A nanobody against a GlcG/HbpS family heme-binding protein

A tryptophan sits in a strand at one edge of our site, next to a surface made mostly of helices. The target is a GlcG/HbpS family heme-binding protein from Pseudomonadota, and our binder is a nanobody. Every structure and every change in binding here is computed rather than measured.

The target sequence: MMIEHEALYDLIAPYLDRQKAAAAPIAVAICDGHGDLLFFLRMPSVSLHSGVLAQNKAYTAARDRQATQAIGEWSRQSGRMLSYWSDPRFTGFAGGVPLWLQGQVVAAVGISGLSEAQDHELASEIISVLGTYLNR

The starting nanobody: QVQLVESGGGLVQAGGSLRLSCTASGRTFGVLAMAWFRQAPGKEREFLATVSLRGGVTYYMDSVKGRFTISRDKGKNTVYLQMDSLKPEDTAVYYCTADVLLEEFTLYWGQGTQVTVSS

Computed backbone of the complex, before any changes:
């Protein structure tokens, strides 16, 4: 599934404007269904680690085909550490959400810089808008 | 099981304005983005605009940017489309959609409302 780069920028820019106006900066990443990066932006006041984390959240959600919130919950409930996975990019911090179309993950969004709950909510909002756009 | 009902369509002269509305009902827990599409006779369905759940984030296709305004009451399941500077090319059936929080992305569609712009 092909996503035009102008559309990605235009879809994300209003969220960045909102976060700037609210003094609540973020890093945002969007990847395709394989976890390959399509879009990344870190607002200047967000830590470098948050930028890496946003990318890993999108990557994890795409490759594991579930929200990173669910992975974090599984780790806490099972007592198993994420280091048991063979992929060092995987994260259980909430804020990565996949987009499912027709039984396939076709993209994922990763958000970092807010609380875990807020990162997840914002990623879900962006996924909803992206899914609506892609269903055109 | 979400039902969407559009209203506000009709006949209007070129240069005029219309305001469409759409309400989602039924199992509306988890409704996220809402959007407007249109389909003119003999043409493919066209996405126009979408608005986030909290109403503060919108996206518009270039064909309607500056003329149409999508809005939504914060956290509500009613969406509006204010259409200004209407042109005969805007004649179409206008459809409301809603995305509901589910594992698979699925848009729910209304039955549509006719907008006819006379020259």
């Amino acid at each position: 599934m092909m996503i035009e780069h102008e559309a990605l920028y235009d879809l994300i820019a209003p969220y960045l404007d909102r976060q700037k106006a609210a003094a609540a900066p973020i890093a945002v990443a969007i990847c395709d269904g394989h976890g390959d990066l399509l879009f990344f932006l870190r607002m200047p006041s967000v830590s470098l680690h948050s930028g890496v984390l946003a990318q890993n959240k999108a990557y994890t959600a795409a490759r594991d085909r579930q929200a990173t919130q669910a992975i974090g919950e599984w780790s806490r409930q099972s007592g198993r550490m994420l280091s048991y996975w063979s992929d060092p990019r995987f994260t259980g911090f909430a804020g990565g959400v996949p987009l499912w179309l027709q039984g396939q993950v076709v993209a994922a969004v990763g958000i970092s810089g807010l609380s875990e709950a807020q990162d997840h909510e914002l990623a879900s909002e962006i996924i909803s808008v992206l899914g609506t756009y892609l269903n055109r | 099981q979400v039902q969407l009902v559009e209203s506000g369509g009709g006949l209007v002269q070129a240069g005029g304005s219309l305001r469409l509305s759409c309400t989602a009902s039924g199992r509306t827990f988890g409704v996220l983005a809402m959007a407007w599409f249109r389909q003119a006779p003999g043409k493919e369905r066209e996405f126009l605009a979408t608005v986030s759940l909290r109403g503060g984030v919108t996206y518009y296709m270039d064909s309607v940017k500056g003329r149409f305004t999508i809005s939504r009451d914060k956290g509500k399941n009613t969406v509006y489309l204010q259409m200004d500077s209407l042109k005969p090319e805007d004649t179409a059936v206008y459809y409301c959609t809603a995305d509901v929080l589910l594992e698979e992305f699925t848009l729910y569609w209304g039955q549509g409302t006719q907008v006819t712009v006379s020259s």

Numbering runs sequentially along each chain, with no antibody scheme. We compare each mutant with the template, the best design so far.

1. We begin with R54->K in the binder's CDR2, where the arginine only grazes target R18, E121 and E125. Scored against the target, the mutant shows a predicted gain in affinity and becomes the template. The lysine lies against E121 and forms a salt bridge, which probably outweighs a lost contact between binder Y59 and target Y133.

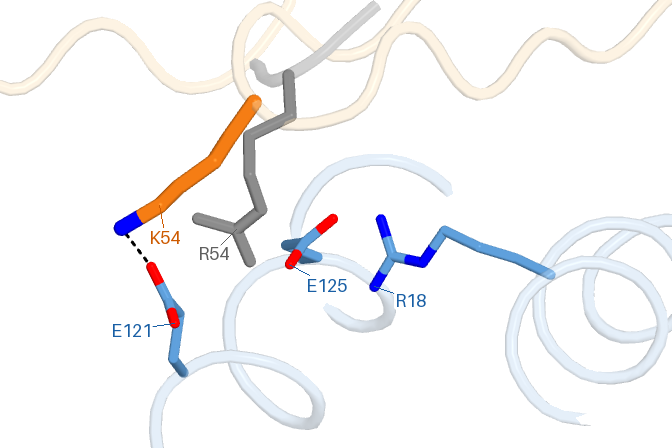
R54->K near target R18, E121 and E125, with the old side chain gray, the new one orange and target residues blue. Throughout, dashed lines are the polar contacts of just the one model drawn; the discussion ignores those that don't recur across predictions.

2. In CDR3, D99->Y replaces an aspartate that hydrogen-bonds to target S128. Taken on its own, it appears to strongly disfavor predicted binding. No reliable pose emerges; perhaps the ring is too large for this spot.

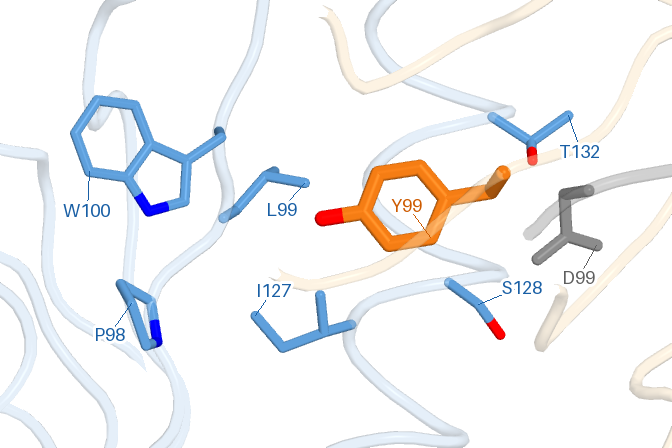
D99->Y with target W100, S128 and T132.

3. Further along CDR3, L107->H changes a leucine resting on target N135. Under this replacement, predicted binding is much worse. The model cannot place the binder with confidence, and I suspect a polar ring substitutes poorly for an aliphatic chain.

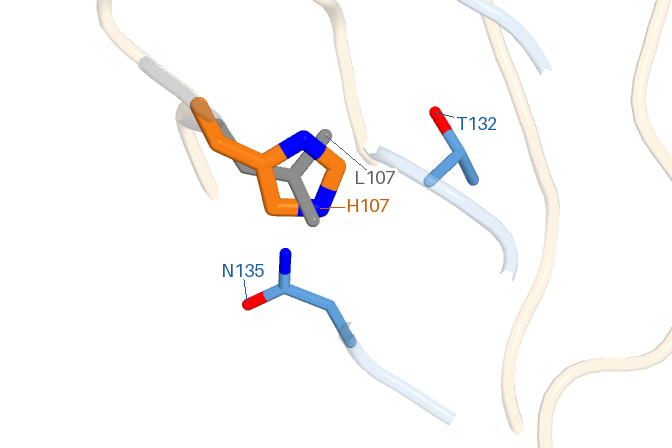
L107->H, overlaid on the template's pose, with target T132 and N135.

4. D99->Q again changes the binder's partner for target S128. With glutamine introduced, predicted affinity falls. The hydrogen bond moves to target T132, while binder S52 and K54 gain bonds to target E125 and R18. Those additions don't explain a loss, though the longer side chain may fit less comfortably.

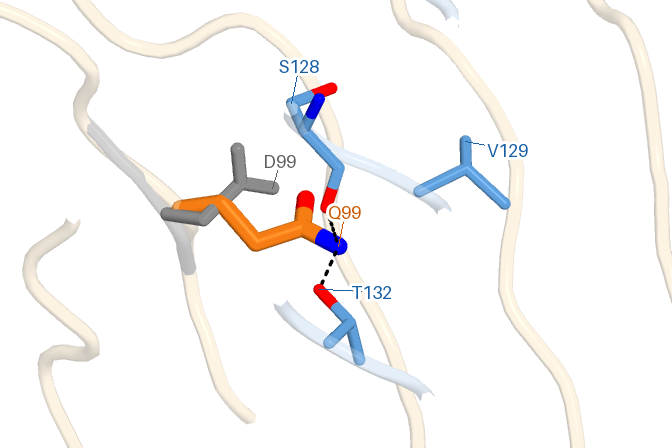
D99->Q with target S128, V129 and T132.

5. E103->G/L107->I changes two CDR3 residues: a glutamate that skims the target's tryptophan, W100, and the leucine on target N135. This mutant scores a predicted gain in affinity, and both replacements enter the template. Glycine stays marginal and isoleucine keeps the N135 contact. Elsewhere, binder Y59 regains target Y133, and binder D99 bonds to target T132. The loop may settle better, but we can't credit either replacement alone.

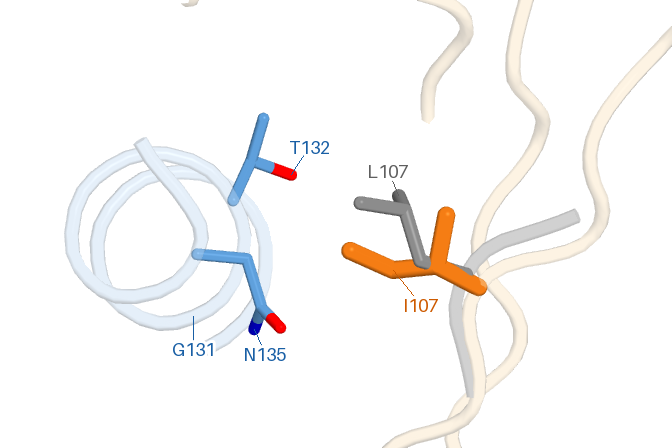
L107->I with target G131, T132 and N135.

6. Next is F105->V/I107->T, also in CDR3. The phenylalanine touches target L99, L101, S128, G131 and T132, and its backbone hydrogen-bonds to that of W100; the isoleucine meets N135. Together, the replacements appear to strongly disfavor modelled binding. No dependable pose remains. Both remove nonpolar surface, and either could be responsible.

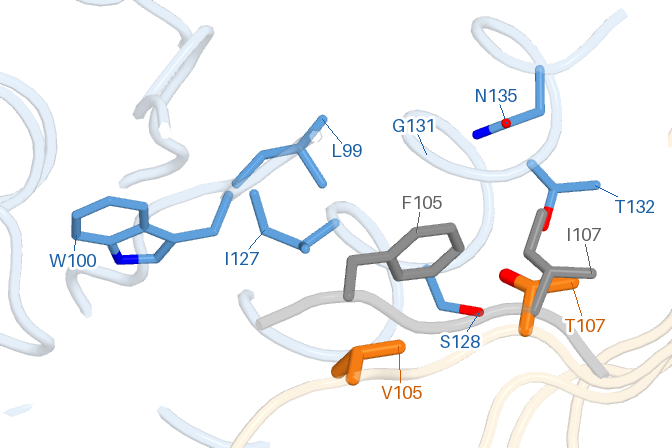
F105->V/I107->T, overlaid on the template's pose, with target L99, W100, T132 and N135.

7. I107->S changes only the binder residue on target N135. Under it, predicted binding is far worse, and the pose is uncertain. Leucine and isoleucine both serve here, while histidine and serine do not, so I infer that this contact needs aliphatic bulk despite its polar partner.

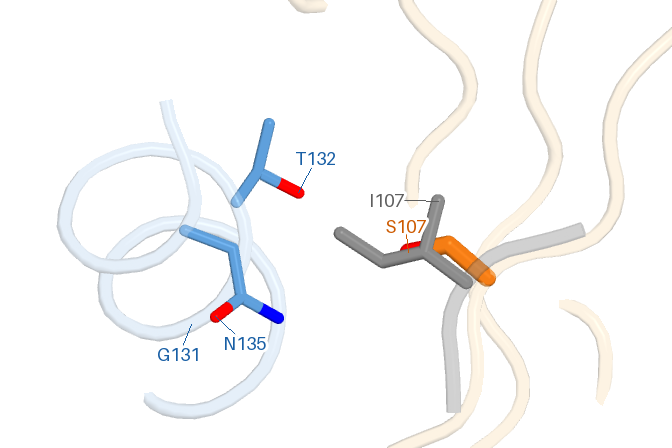
I107->S with target G131, T132 and N135.

8. Back in CDR2, V57->F replaces a valine nestled against target P14, Y15 and R18. With phenylalanine introduced, predicted affinity drops sharply. The ring touches the same residues, and neighboring binder residues even gain contacts with target E125 and V129. The contacts don't account for the drop; crowding is one possibility.

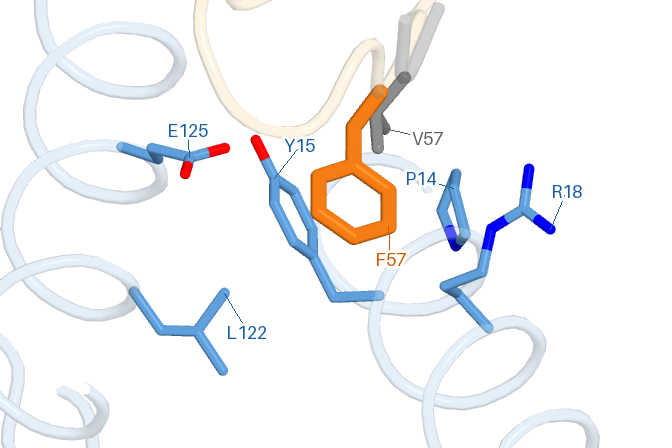
V57->F with target P14, Y15 and R18.

9. A33->Y/E104->F spans two loops. The CDR1 alanine hardly reaches target S128, while the CDR3 glutamate lies on target W100 and hydrogen-bonds to the backbone of target Q102 and G103. The mutant shows a large predicted loss in affinity, with no trustworthy pose. Added bulk or the missing hydrogen bonds could be the cause.

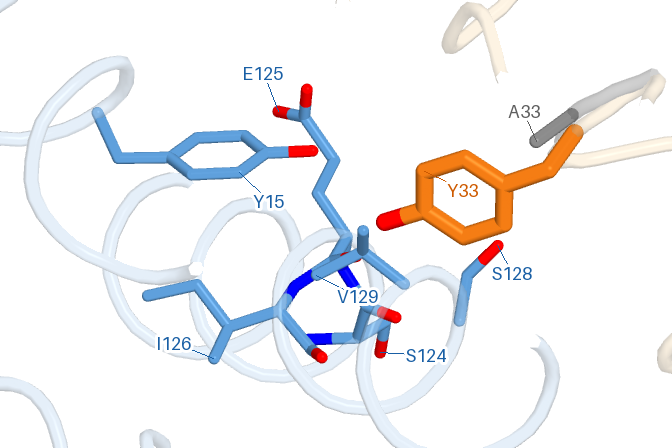
A33->Y, overlaid on the template's pose, with target E125, S128 and V129.

10. D99->N replaces the binder aspartate, which now bonds to both target S128 and T132. Taken on its own, it appears roughly neutral for predicted binding, so we keep aspartate. Asparagine preserves both bonds and adds one to the S128 backbone. Given the glutamine and tyrosine results, length seems to matter more than charge.

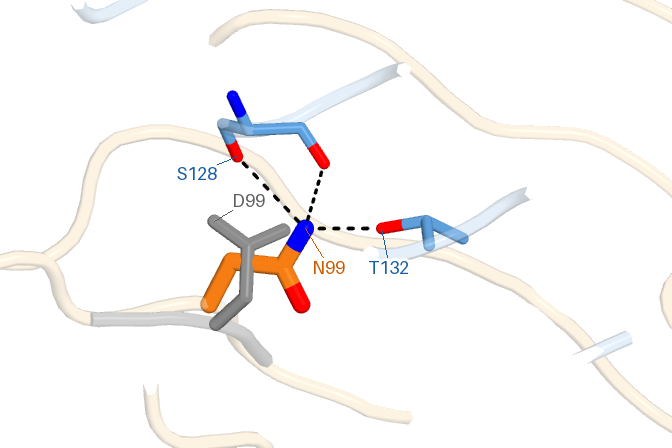
D99->N with target S128 and T132.

11. In CDR2, S52->Q replaces a serine with only a glancing approach to target Y15 and E125. Under this replacement, predicted binding is better, and we carry it forward. Glutamine hydrogen-bonds to Y15 and the E125 backbone, and also leans on E125. Its extra reach probably lets it bridge these two helical residues.

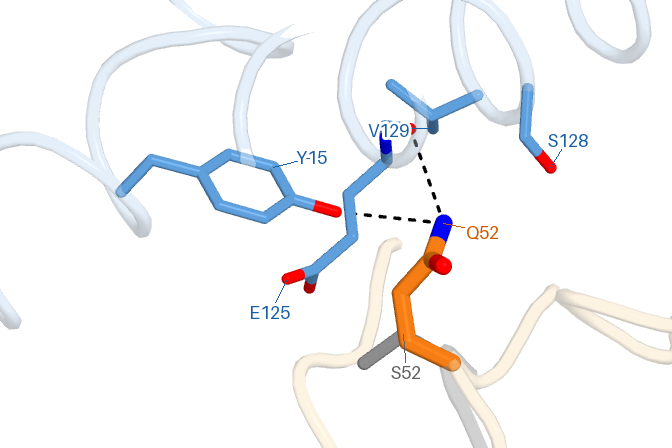
S52->Q with target Y15 and E125.

12. Now take Y59->R/L101->V. The CDR2 tyrosine covers target D10, L11 and Y133, and the binder's CDR3 leucine touches target S124 and I127. With both introduced, predicted affinity falls steeply, and no convincing pose is found. Each may weaken a nonpolar contact, but this mutant can't separate them.

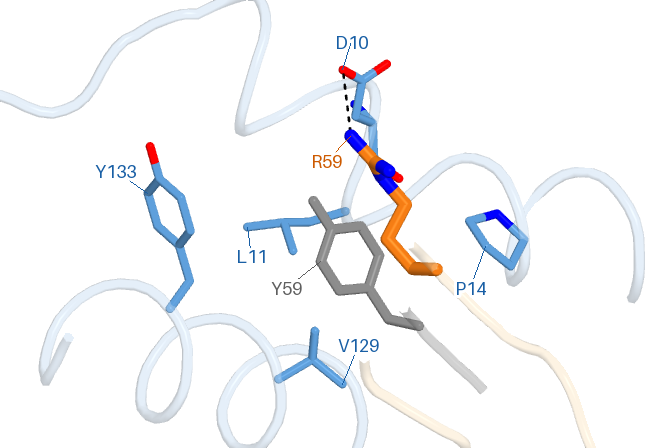
Y59->R with target D10, L11 and Y133.

13. K54->H/Y59->L changes the binder lysine paired with target E121 and that same tyrosine. Scored against the target, it gives a large predicted loss in affinity. Histidine makes no salt bridge, and leucine retains only target L11. Binder R45 gains a bond to the backbone of target N135, apparently too little to offset losses at both positions.

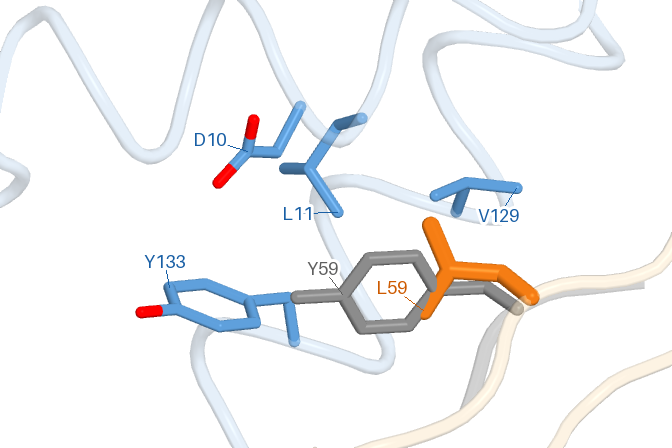
Y59->L with target D10, L11 and Y133.

14. Here Y59->R comes alone, replacing the binder's ring over target D10, L11 and Y133. It appears to strongly disfavor predicted binding, and the pose is again unresolved. So this replacement suffices for a loss like that of mutant 12. Although D10 offers an opposite charge, the largely hydrophobic patch seems to prefer an aromatic ring.

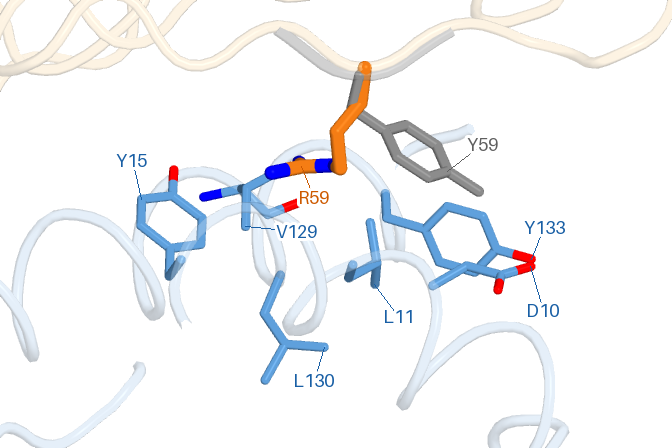
Y59->R, overlaid on the template's pose, with target D10, L11, V129 and Y133.

15. In CDR1, L32->I replaces a leucine lying against target S124 and S128. Under it, modelled binding is better, and isoleucine joins the template. It keeps S124 and trades S128 for E125. Branching closer to the backbone may suit this face of the helix.

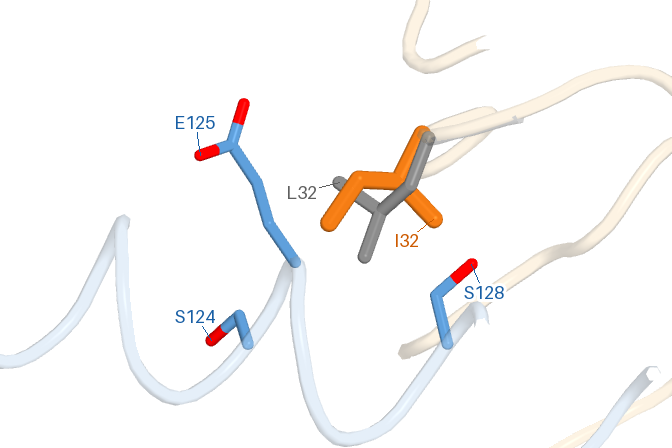
L32->I with target S124, E125 and S128.

16. V57->I/L101->I changes the binder's valine on target P14, Y15 and R18, and its leucine on target S124 and I127. With the pair introduced, predicted affinity holds about steady, and the template stays. Both isoleucines keep those partners; binder F37 gains target N135, while binder Y59 loses target V129. Modest aliphatic changes seem tolerated, at least together.

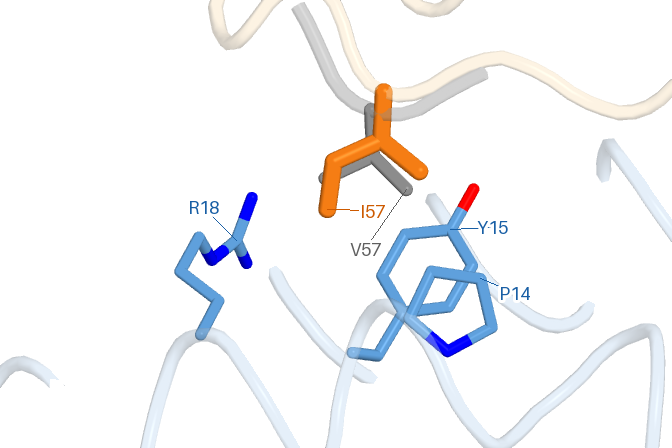
V57->I with target P14, Y15 and R18.

17. F105->A removes the CDR3 ring that contacts target L99, L101, S128 and G131. The mutant shows a large predicted loss in affinity, and its placement is unreliable. With this position isolated, we can infer that the ring anchors the loop beside the target's strand leucines.

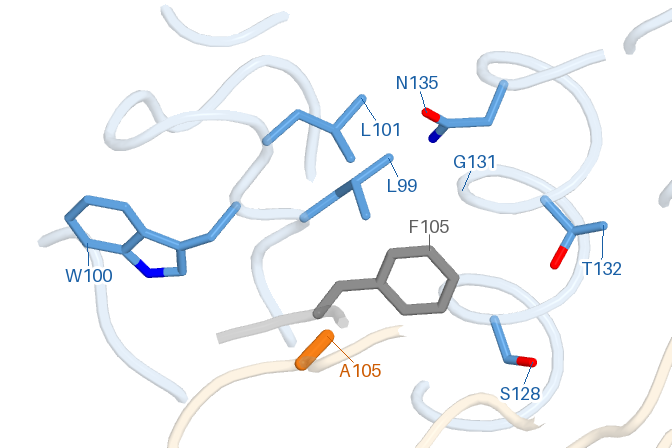
F105->A, overlaid on the template's pose, with target L99, L101, S128 and G131.

18. We revisit D99->N, with the binder aspartate now bonded only to target T132. Taken on its own, it appears about neutral for predicted binding, so aspartate stays. Asparagine keeps the bond, again suggesting that charge is dispensable. Binder F105 gains a contact with target T132, while binder I32 and Q52 lose packing against target E125 and Y15, respectively.

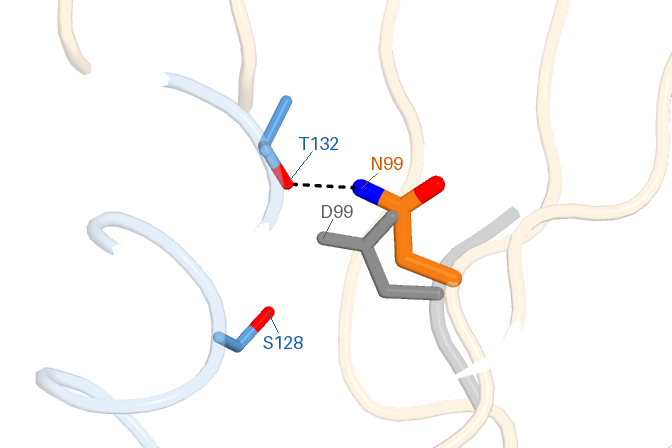
D99->N with target S128 and T132.

The best design overall is mutant 15, carrying L32->I/S52->Q/R54->K/E103->G/L107->I. Its predicted binding is far better than the starting nanobody's, and its interface is modelled with confidence.

Its sequence: QVQLVESGGGLVQAGGSLRLSCTASGRTFGVIAMAWFRQAPGKEREFLATVQLKGGVTYYMDSVKGRFTISRDKGKNTVYLQMDSLKPEDTAVYYCTADVLLGEFTIYWGQGTQVTVSS

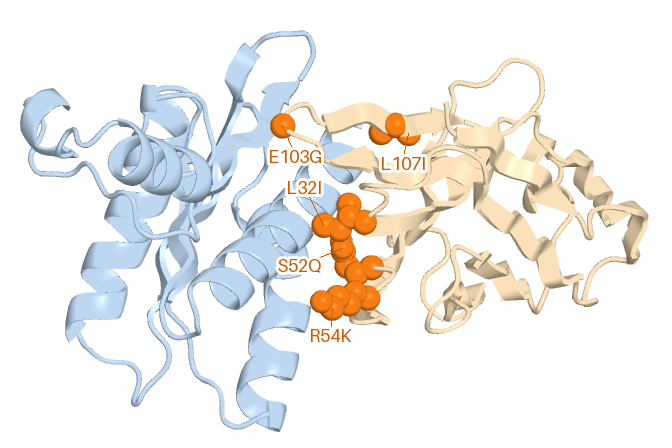
The final complex, with the target pale blue, the binder pale orange and side chains that differ from the start as orange spheres.

So what does this target want? The predictions favor two aromatic anchors on the binder: F105 against target L99 and L101, and Y59 across target D10, L11, V129 and Y133. Around them, they favor aliphatic side chains, with isoleucine at binder positions 32 and 107 and a compact residue such as valine at 57. Binder L101 and framework residues F37, F47 and M61 add packing, though none is tested alone.

For the binder's polar contacts, the predictions favor lysine at 54 to pair with target E121, glutamine at 52 to bridge target Y15 and E125, and a short aspartate or asparagine at 99 to bond with target T132. They argue against shrinking F105, arginine at 59, polar residues at 107, a ring at 57 and longer side chains at 99.